# Nanobody substitutions at the strand-and-loop surface of an Smr domain

The surface this nanobody covers is a patch of β-strands and an adjoining loop on an Smr domain protein from Bacillota. All structures and binding effects here are computed, and experiments might show something different.

Target sequence: MNRKGGMTMIRYVTAQQVEIDIHEMKREQAKKYLERFLSSANGNVREVTVIHGFSGGTVLRDMVQKGLKHHRIKAKLRSFNPGITILELN

Starting nanobody: EVQLVESGGRLVRTGGSLRLSCAASGDISSIDNMGWFRQAPGKEREVVAEIWIESGTTWHADFVKGRFTISRDNAKNTVYLQMNSLKPEDTAVYYCAAMVEVSSGVFQTHWGQGTQVTVSS

Structure prediction before any mutation:
Amino acid sequence: MNRKGGMTMIRYVTAQQVEIDIHEMKREQAKKYLERFLSSANGNVREVTVIHGFSGGTVLRDMVQKGLKHHRIKAKLRSFNPGITILELN
Amino acid sequence: EVQLVESGGRLVRTGGSLRLSCAASGDISSIDNMGWFRQAPGKEREVVAEIWIESGTTWHADFVKGRFTISRDNAKNTVYLQMNSLKPEDTAVYYCAAMVEVSSGVFQTHWGQGTQVTVSS
């Protein structure tokens, strides 16, 4: 069961912190979704936790870590949790 | 080399609070992030929370959100885990970890020896 308090794919934890769950999406769908979010995100958003998974393959993780490019991305943070990547935004 | 020393683990009652500390020493300039893992008997180690040293960014696992908070004392190279609303299922050995860049793009995880947290009903 998904958590009651959030949307299936996106949750605003605070005005500056967003979680986006793409783990059930296909690579190209997920990439376009993230690019659209980053282009339209409020300037106050500073941090995006991307939940991409890893146990069913690394396609999404590799796309986020290596393939995703956007001018709002300041850094991509390496996590001890292999199923997430944190994007720091300008 | 990086050395990590945890402290603060003890027996506490359900609903109680506890603060764990992890002091880092040695080649600390190469530490990218630090975090807390836990391992209950018969289970795999699991990441609880982490903090990125340069930015101060934090992340917490869903099973501890709202109850545990990772923080850092910049002056002392010490990371803390504040644990509130403790439950029996939080019983585990808690390990401090540091992700160290040993060469360009190559990372290793360094571990502390662990500190036991026991939550009684």

Numbering is sequential along each chain and follows no antibody scheme. The target's loop comprises R78, S79, F80 and N81, while its strands present hydrophobic L77, I84 and I86 alongside charged R11, E19, E47 and E88. Each variant is built on and compared with the template, the best design so far.

## S55I

Predicted affinity is essentially unchanged by S55I in CDR2. The serine's hydrogen bond to target E88 gives way to isoleucine packing against L77, apparently an even trade. The template keeps S55.

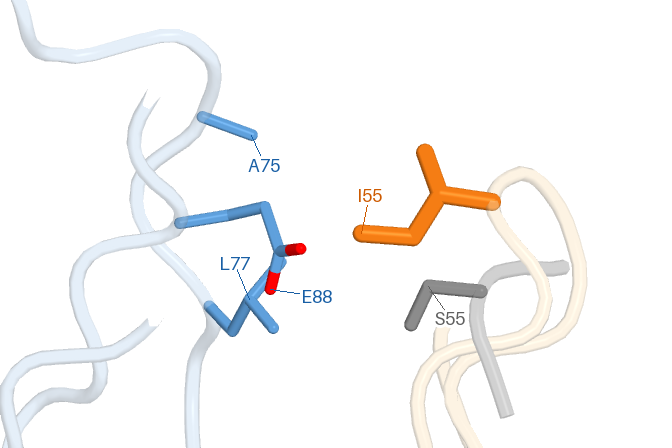
S55I, with the old side chain gray, the new one orange and target A75, L77 and E88 blue. Only one of the repeated predictions is pictured each time, with dashes for its possible hydrogen bonds; a bond that most other predictions lack is treated as absent in the text.

## E50L

E50L, also in CDR2, sharply decreases predicted affinity. The glutamate lies against target S79 and F80, hydrogen bonding to S79 and the F80 backbone. Leucine can form neither bond, which may be why the variant has no reliable binding pose.

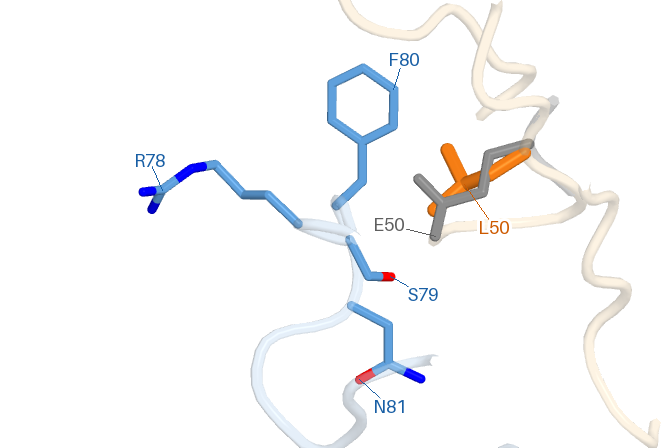
E50L laid onto the template's pose, beside target R78, S79, F80 and N81.

## A97V

With A97V in CDR3, predicted affinity holds about level. Valine contacts target F80 as alanine does, and binder T109 now meets that ring too. Two extra methyl groups seem to fit without benefit, so A97 stays.

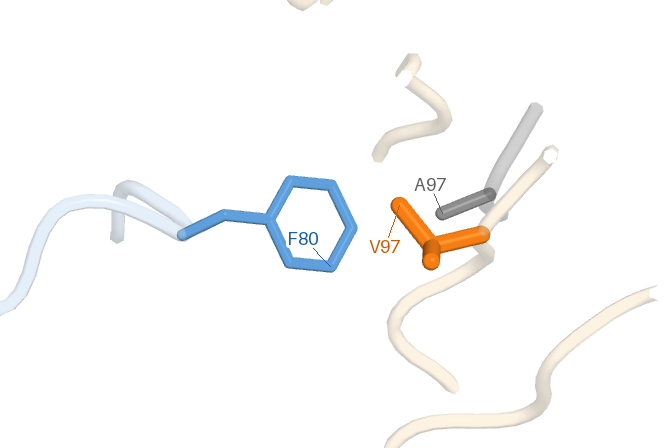
A97V beside target F80.

## N33R

N33R in CDR1 increases predicted affinity. Asparagine touches only target F80, whereas arginine extends along R78, S79 and F80 and hydrogen bonds to the R78 backbone. This broader hold on the loop probably outweighs the loss of binder M99's contact with R78. R33 enters the template.

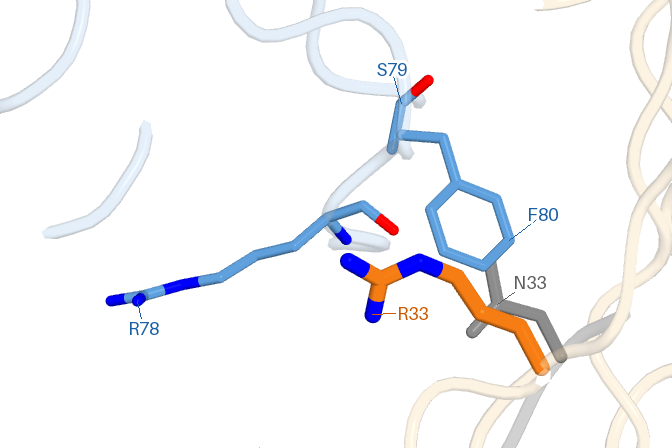
N33R with target R78, S79 and F80.

## T109I

Predicted affinity decreases with T109I in CDR3. Threonine only grazes target F80, while isoleucine rests against it. The added hydrophobic contact does not explain the loss, and T109 stays.

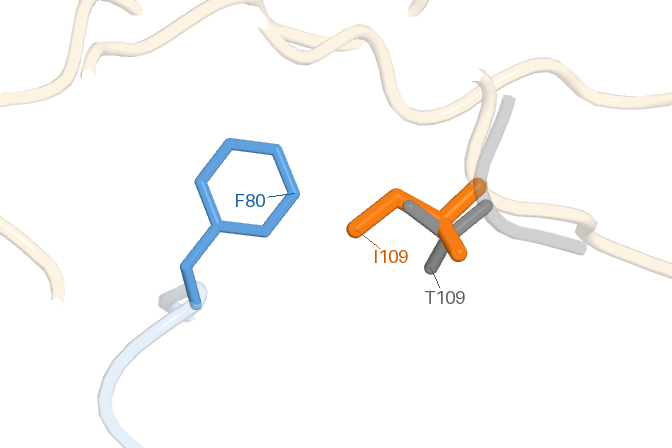
T109I next to target F80.

## E50S

E50S brings a large decrease in predicted affinity, and the nanobody can no longer be placed with confidence. Serine can hydrogen bond but is probably too short to reach target S79 and the F80 backbone as glutamate does. Polarity alone appears insufficient.

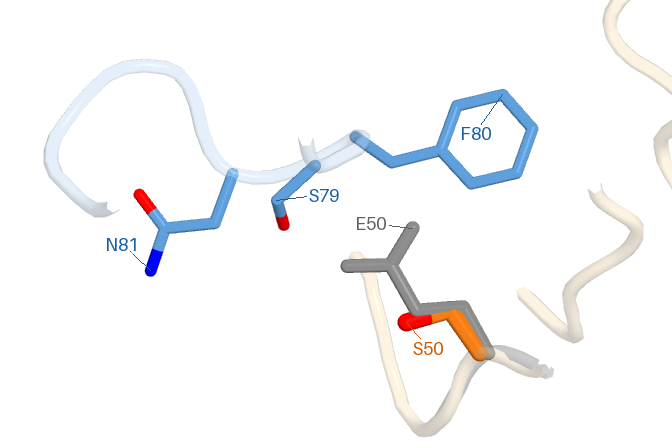
E50S superimposed on the template's pose, near target S79, F80 and N81.

## W52F

The CDR2 substitution W52F decreases predicted affinity. Phenylalanine preserves contacts with target L77, R78 and I86, but it lacks the indole NH and loses the hydrogen bond to the R78 backbone. Both this residue and binder R33 also lose contact with S79. Tryptophan seems to supply both breadth and a well-placed donor.

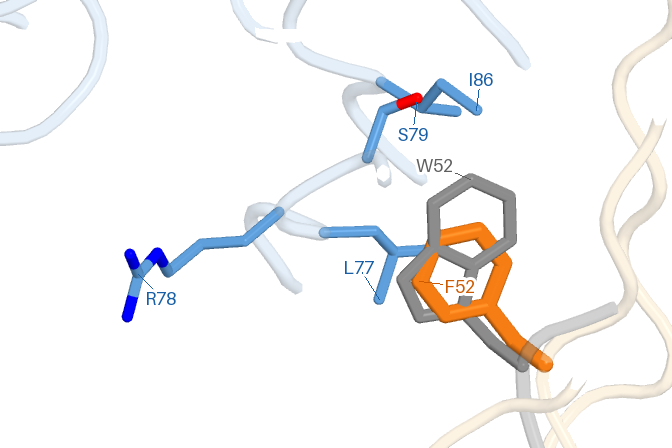
W52F among target L77, R78, S79 and I86.

## D32E

Predicted affinity increases with D32E in CDR1. Neither side chain makes a steady target contact in this comparison, so the contacts leave the gain unexplained. E32 joins R33 in the template.

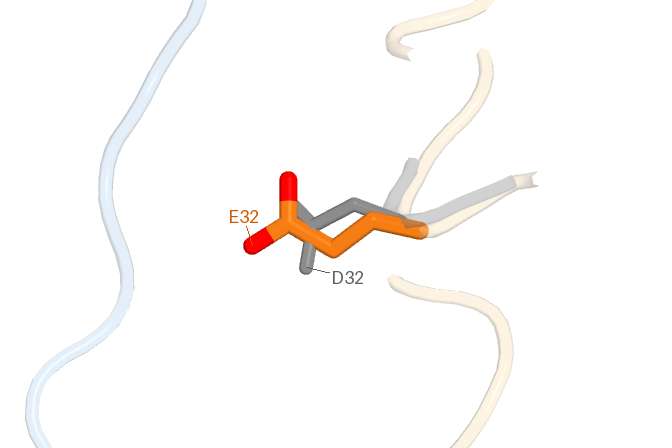
D32E, with no target residue close enough to be drawn.

## R33Q

R33Q decreases predicted affinity. Glutamine retains the hydrogen bond to the target's R78 backbone and the contact with F80, but gives up packing against R78 and S79. That suggests arginine's long side chain contributes something beyond its hydrogen bond.

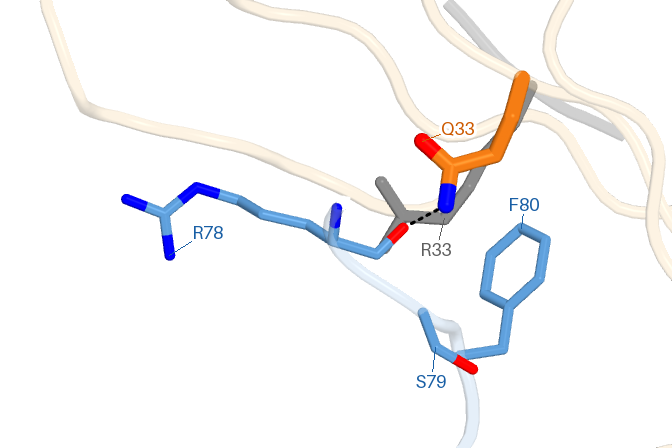
R33Q alongside target R78, S79 and F80.

## A97W

With A97W, predicted affinity decreases steeply, and no dependable pose emerges. Alanine already touches target F80, and valine is tolerated, but an indole probably takes up the space that the target's ring needs.

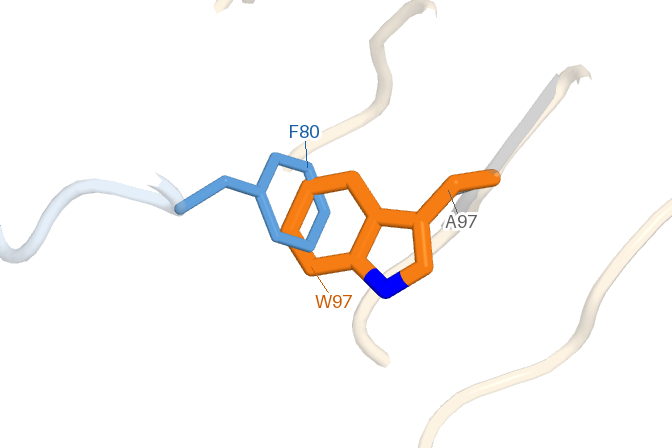
A97W laid onto the template's pose, with target F80.

## W59D

W59D in CDR2 greatly decreases predicted affinity. Tryptophan covers target N81, I84 and I86, whereas the aspartate variant has no convincing docked position. A small carboxylate is presumably a poor partner for two isoleucines, offering little nonpolar surface and being costly to remove from water.

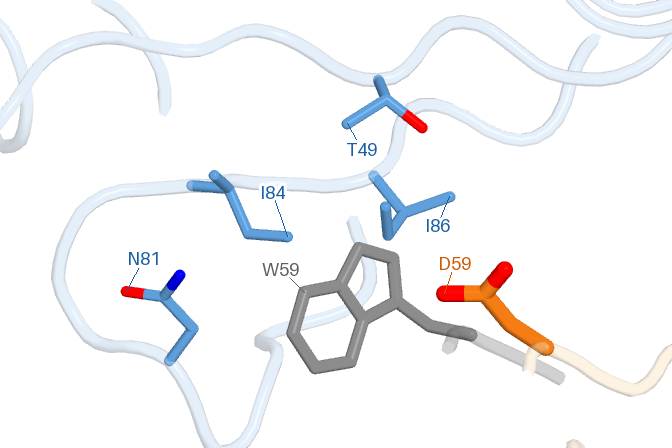
W59D with target T49, N81, I84 and I86.

## T57K

A large decrease in predicted affinity follows T57K in CDR2. Threonine touches target L77 and hydrogen bonds to E88, but with lysine the binding pose becomes uncertain. Although the nearby glutamate might seem to invite a positive charge, the long, charged side chain may fit poorly beside L77.

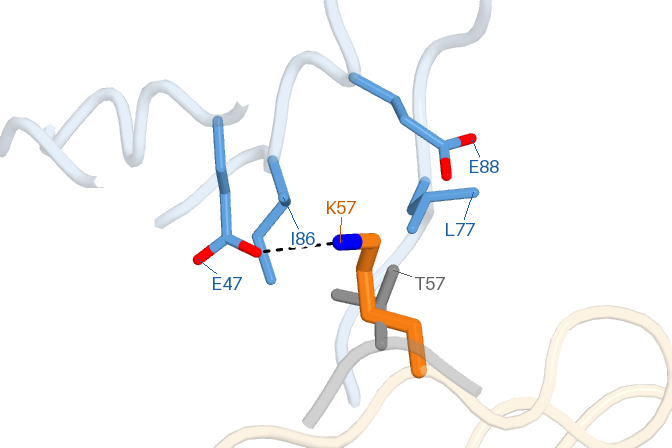
T57K near target E47, L77, I86 and E88.

## G35Y

G35Y in CDR1 decreases predicted affinity severely. Glycine makes only glancing contact with target F80, and tyrosine yields no trustworthy pose. The absence of a side chain here may be what leaves room for the target's loop.

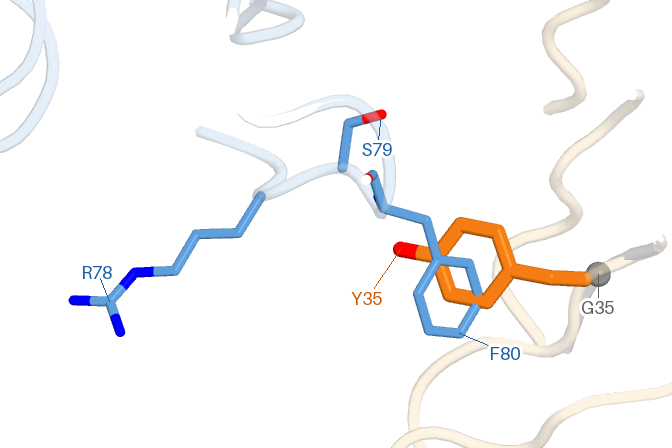
G35Y superimposed on the template's pose, beside target R78, S79 and F80.

## R33Y

Predicted affinity decreases sharply with R33Y, and the complex has no well-defined arrangement. A rigid aromatic ring probably cannot follow target R78, S79 and F80, or reach the R78 backbone, as flexible arginine does.

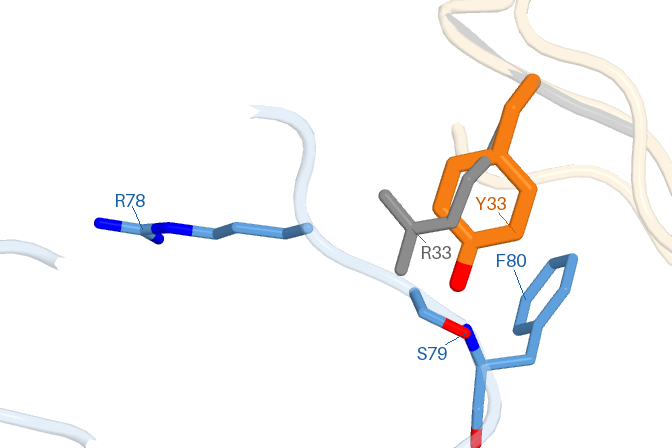
R33Y laid onto the template's pose, with target R78, S79 and F80.

## T57I

T57I increases predicted affinity. Isoleucine keeps the contact with target L77 and adds packing against E47, I86 and E88. The hydrogen bonds to E88 from binder positions 57 and 55 both disappear, so broader nonpolar coverage of the strands appears to be worth more than those bonds. I57 joins E32 and R33 in the template.

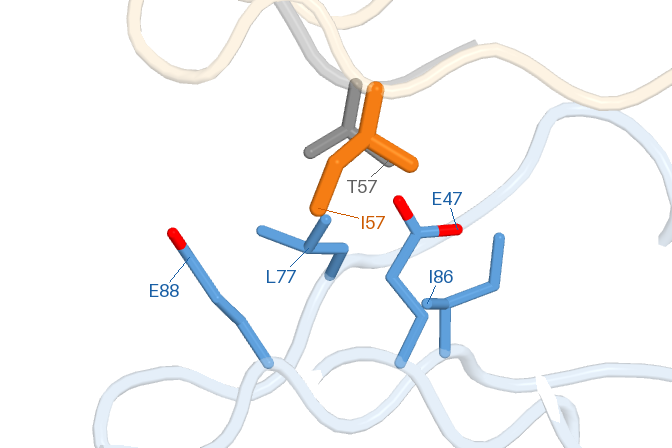
T57I among target E47, L77, I86 and E88.

## A98Y

A98Y in CDR3 produces a large decrease in predicted affinity. Both alanine and tyrosine merely brush target F80, while binder T109 gains contact with it. These contacts do not account for the loss, though the bulky ring might disturb the nanobody's own packing.

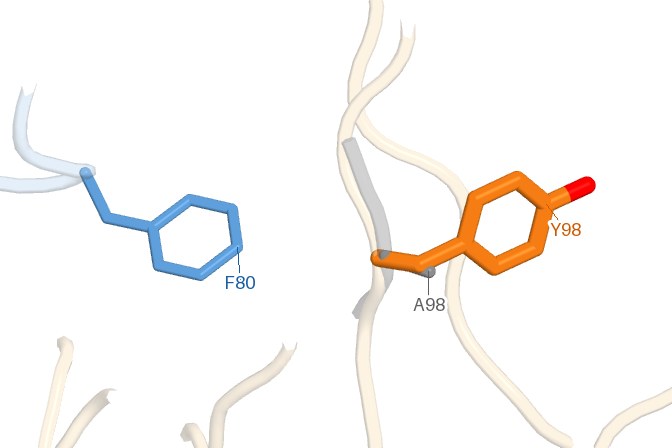
A98Y near target F80.

## R33T

With R33T, predicted affinity decreases. Threonine touches only target F80, losing the packing against R78 and S79 and the backbone hydrogen bond. Binder M99 regains contact with R78, and the close approach of two positive arginines is gone, but these changes apparently fail to compensate.

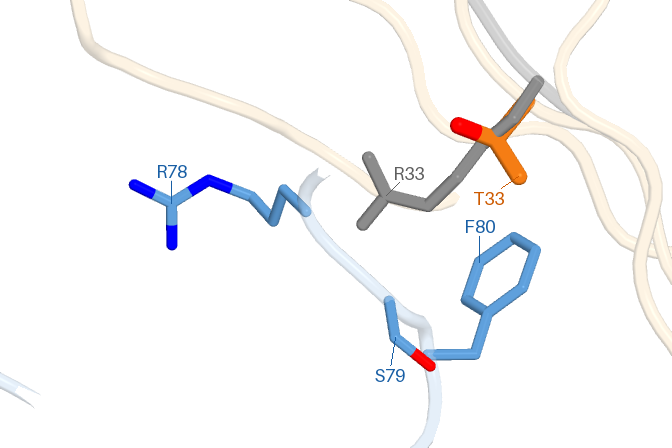
R33T beside target R78, S79 and F80.

## I57L

I57L decreases predicted affinity. Leucine still meets target L77 and E88 but loses E47 and I86. Since the two side chains are isomers, shape is the likely cause, with isoleucine's β-branch fitting these strands better.

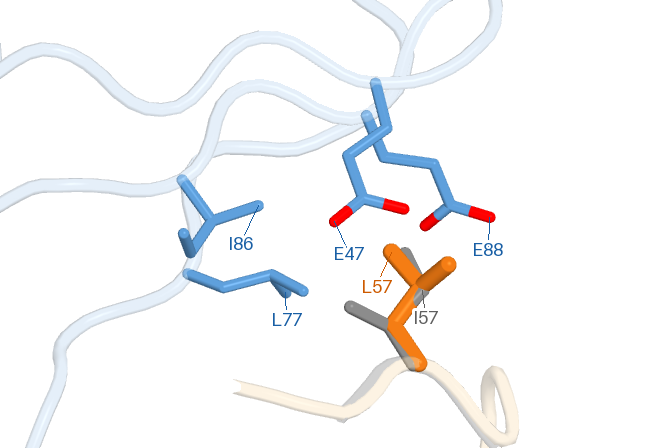
I57L with target E47, L77, I86 and E88.

## E50V

Predicted affinity decreases greatly with E50V, and no reliable pose is found. Valine cannot replace glutamate's hydrogen bonds to target S79 and the F80 backbone. Together with leucine and serine, it suggests that this position needs both reach and hydrogen bond acceptors.

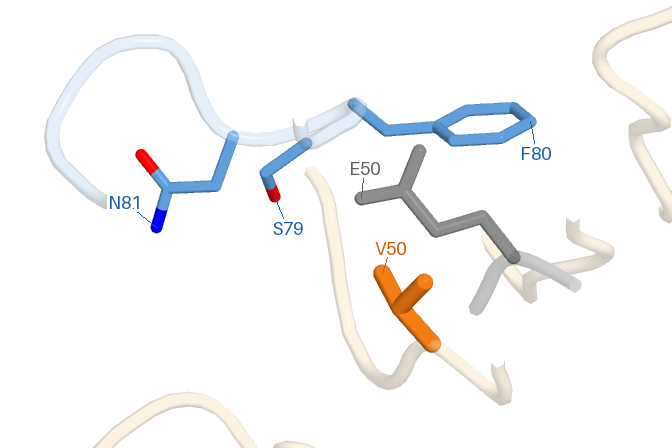
E50V near target S79, F80 and N81.

## D32E/N33R/T57I

The best design of the run is D32E/N33R/T57I, with a large increase in predicted affinity over the start and a confidently modelled interface.

Final nanobody: EVQLVESGGRLVRTGGSLRLSCAASGDISSIERMGWFRQAPGKEREVVAEIWIESGITWHADFVKGRFTISRDNAKNTVYLQMNSLKPEDTAVYYCAAMVEVSSGVFQTHWGQGTQVTVSS

In this complex, binder E32 forms a salt bridge with target R78. Glutamate's extra reach might therefore explain its advantage over aspartate, although the bridge is not a steady contact when D32E first enters.

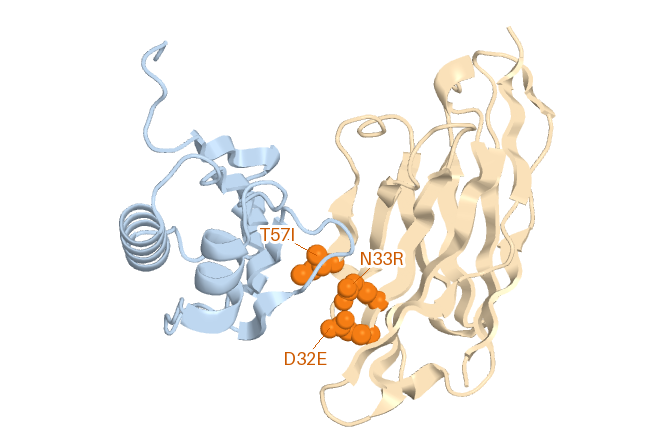
The final complex, with the target pale blue, the binder pale orange and the D32E/N33R/T57I side chains as orange spheres.

## What this target wants from a binder

The predictions favor a binder that surrounds target F80 and hydrogen bonds to the backbone of its loop. Binder R33, F37, V47, E50 and M99 all contact F80. Among the residues tried, the loop prefers glutamate at binder position 50 for its polar reach, arginine at 33 for its length and flexibility, and tryptophan at 52 for its broad ring and donor. Glutamate is also favored over aspartate at 32, near target R78.

Over the strands, the predictions favor nonpolar side chains of a particular shape: tryptophan at binder position 59 against target I84 and the adjoining N81, and isoleucine at 57 across E47, L77, I86 and E88. Hydrogen bonds to target E88 appear dispensable when packing replaces them.

The largest predicted losses come from replacing binder E50, introducing lysine at 57 or aspartate at 59, and placing large aromatics at 33, 35, 97 or 98. Even modest additions beside target F80, at binder positions 97 and 109, bring no predicted gain, so the space around that ring seems best preserved.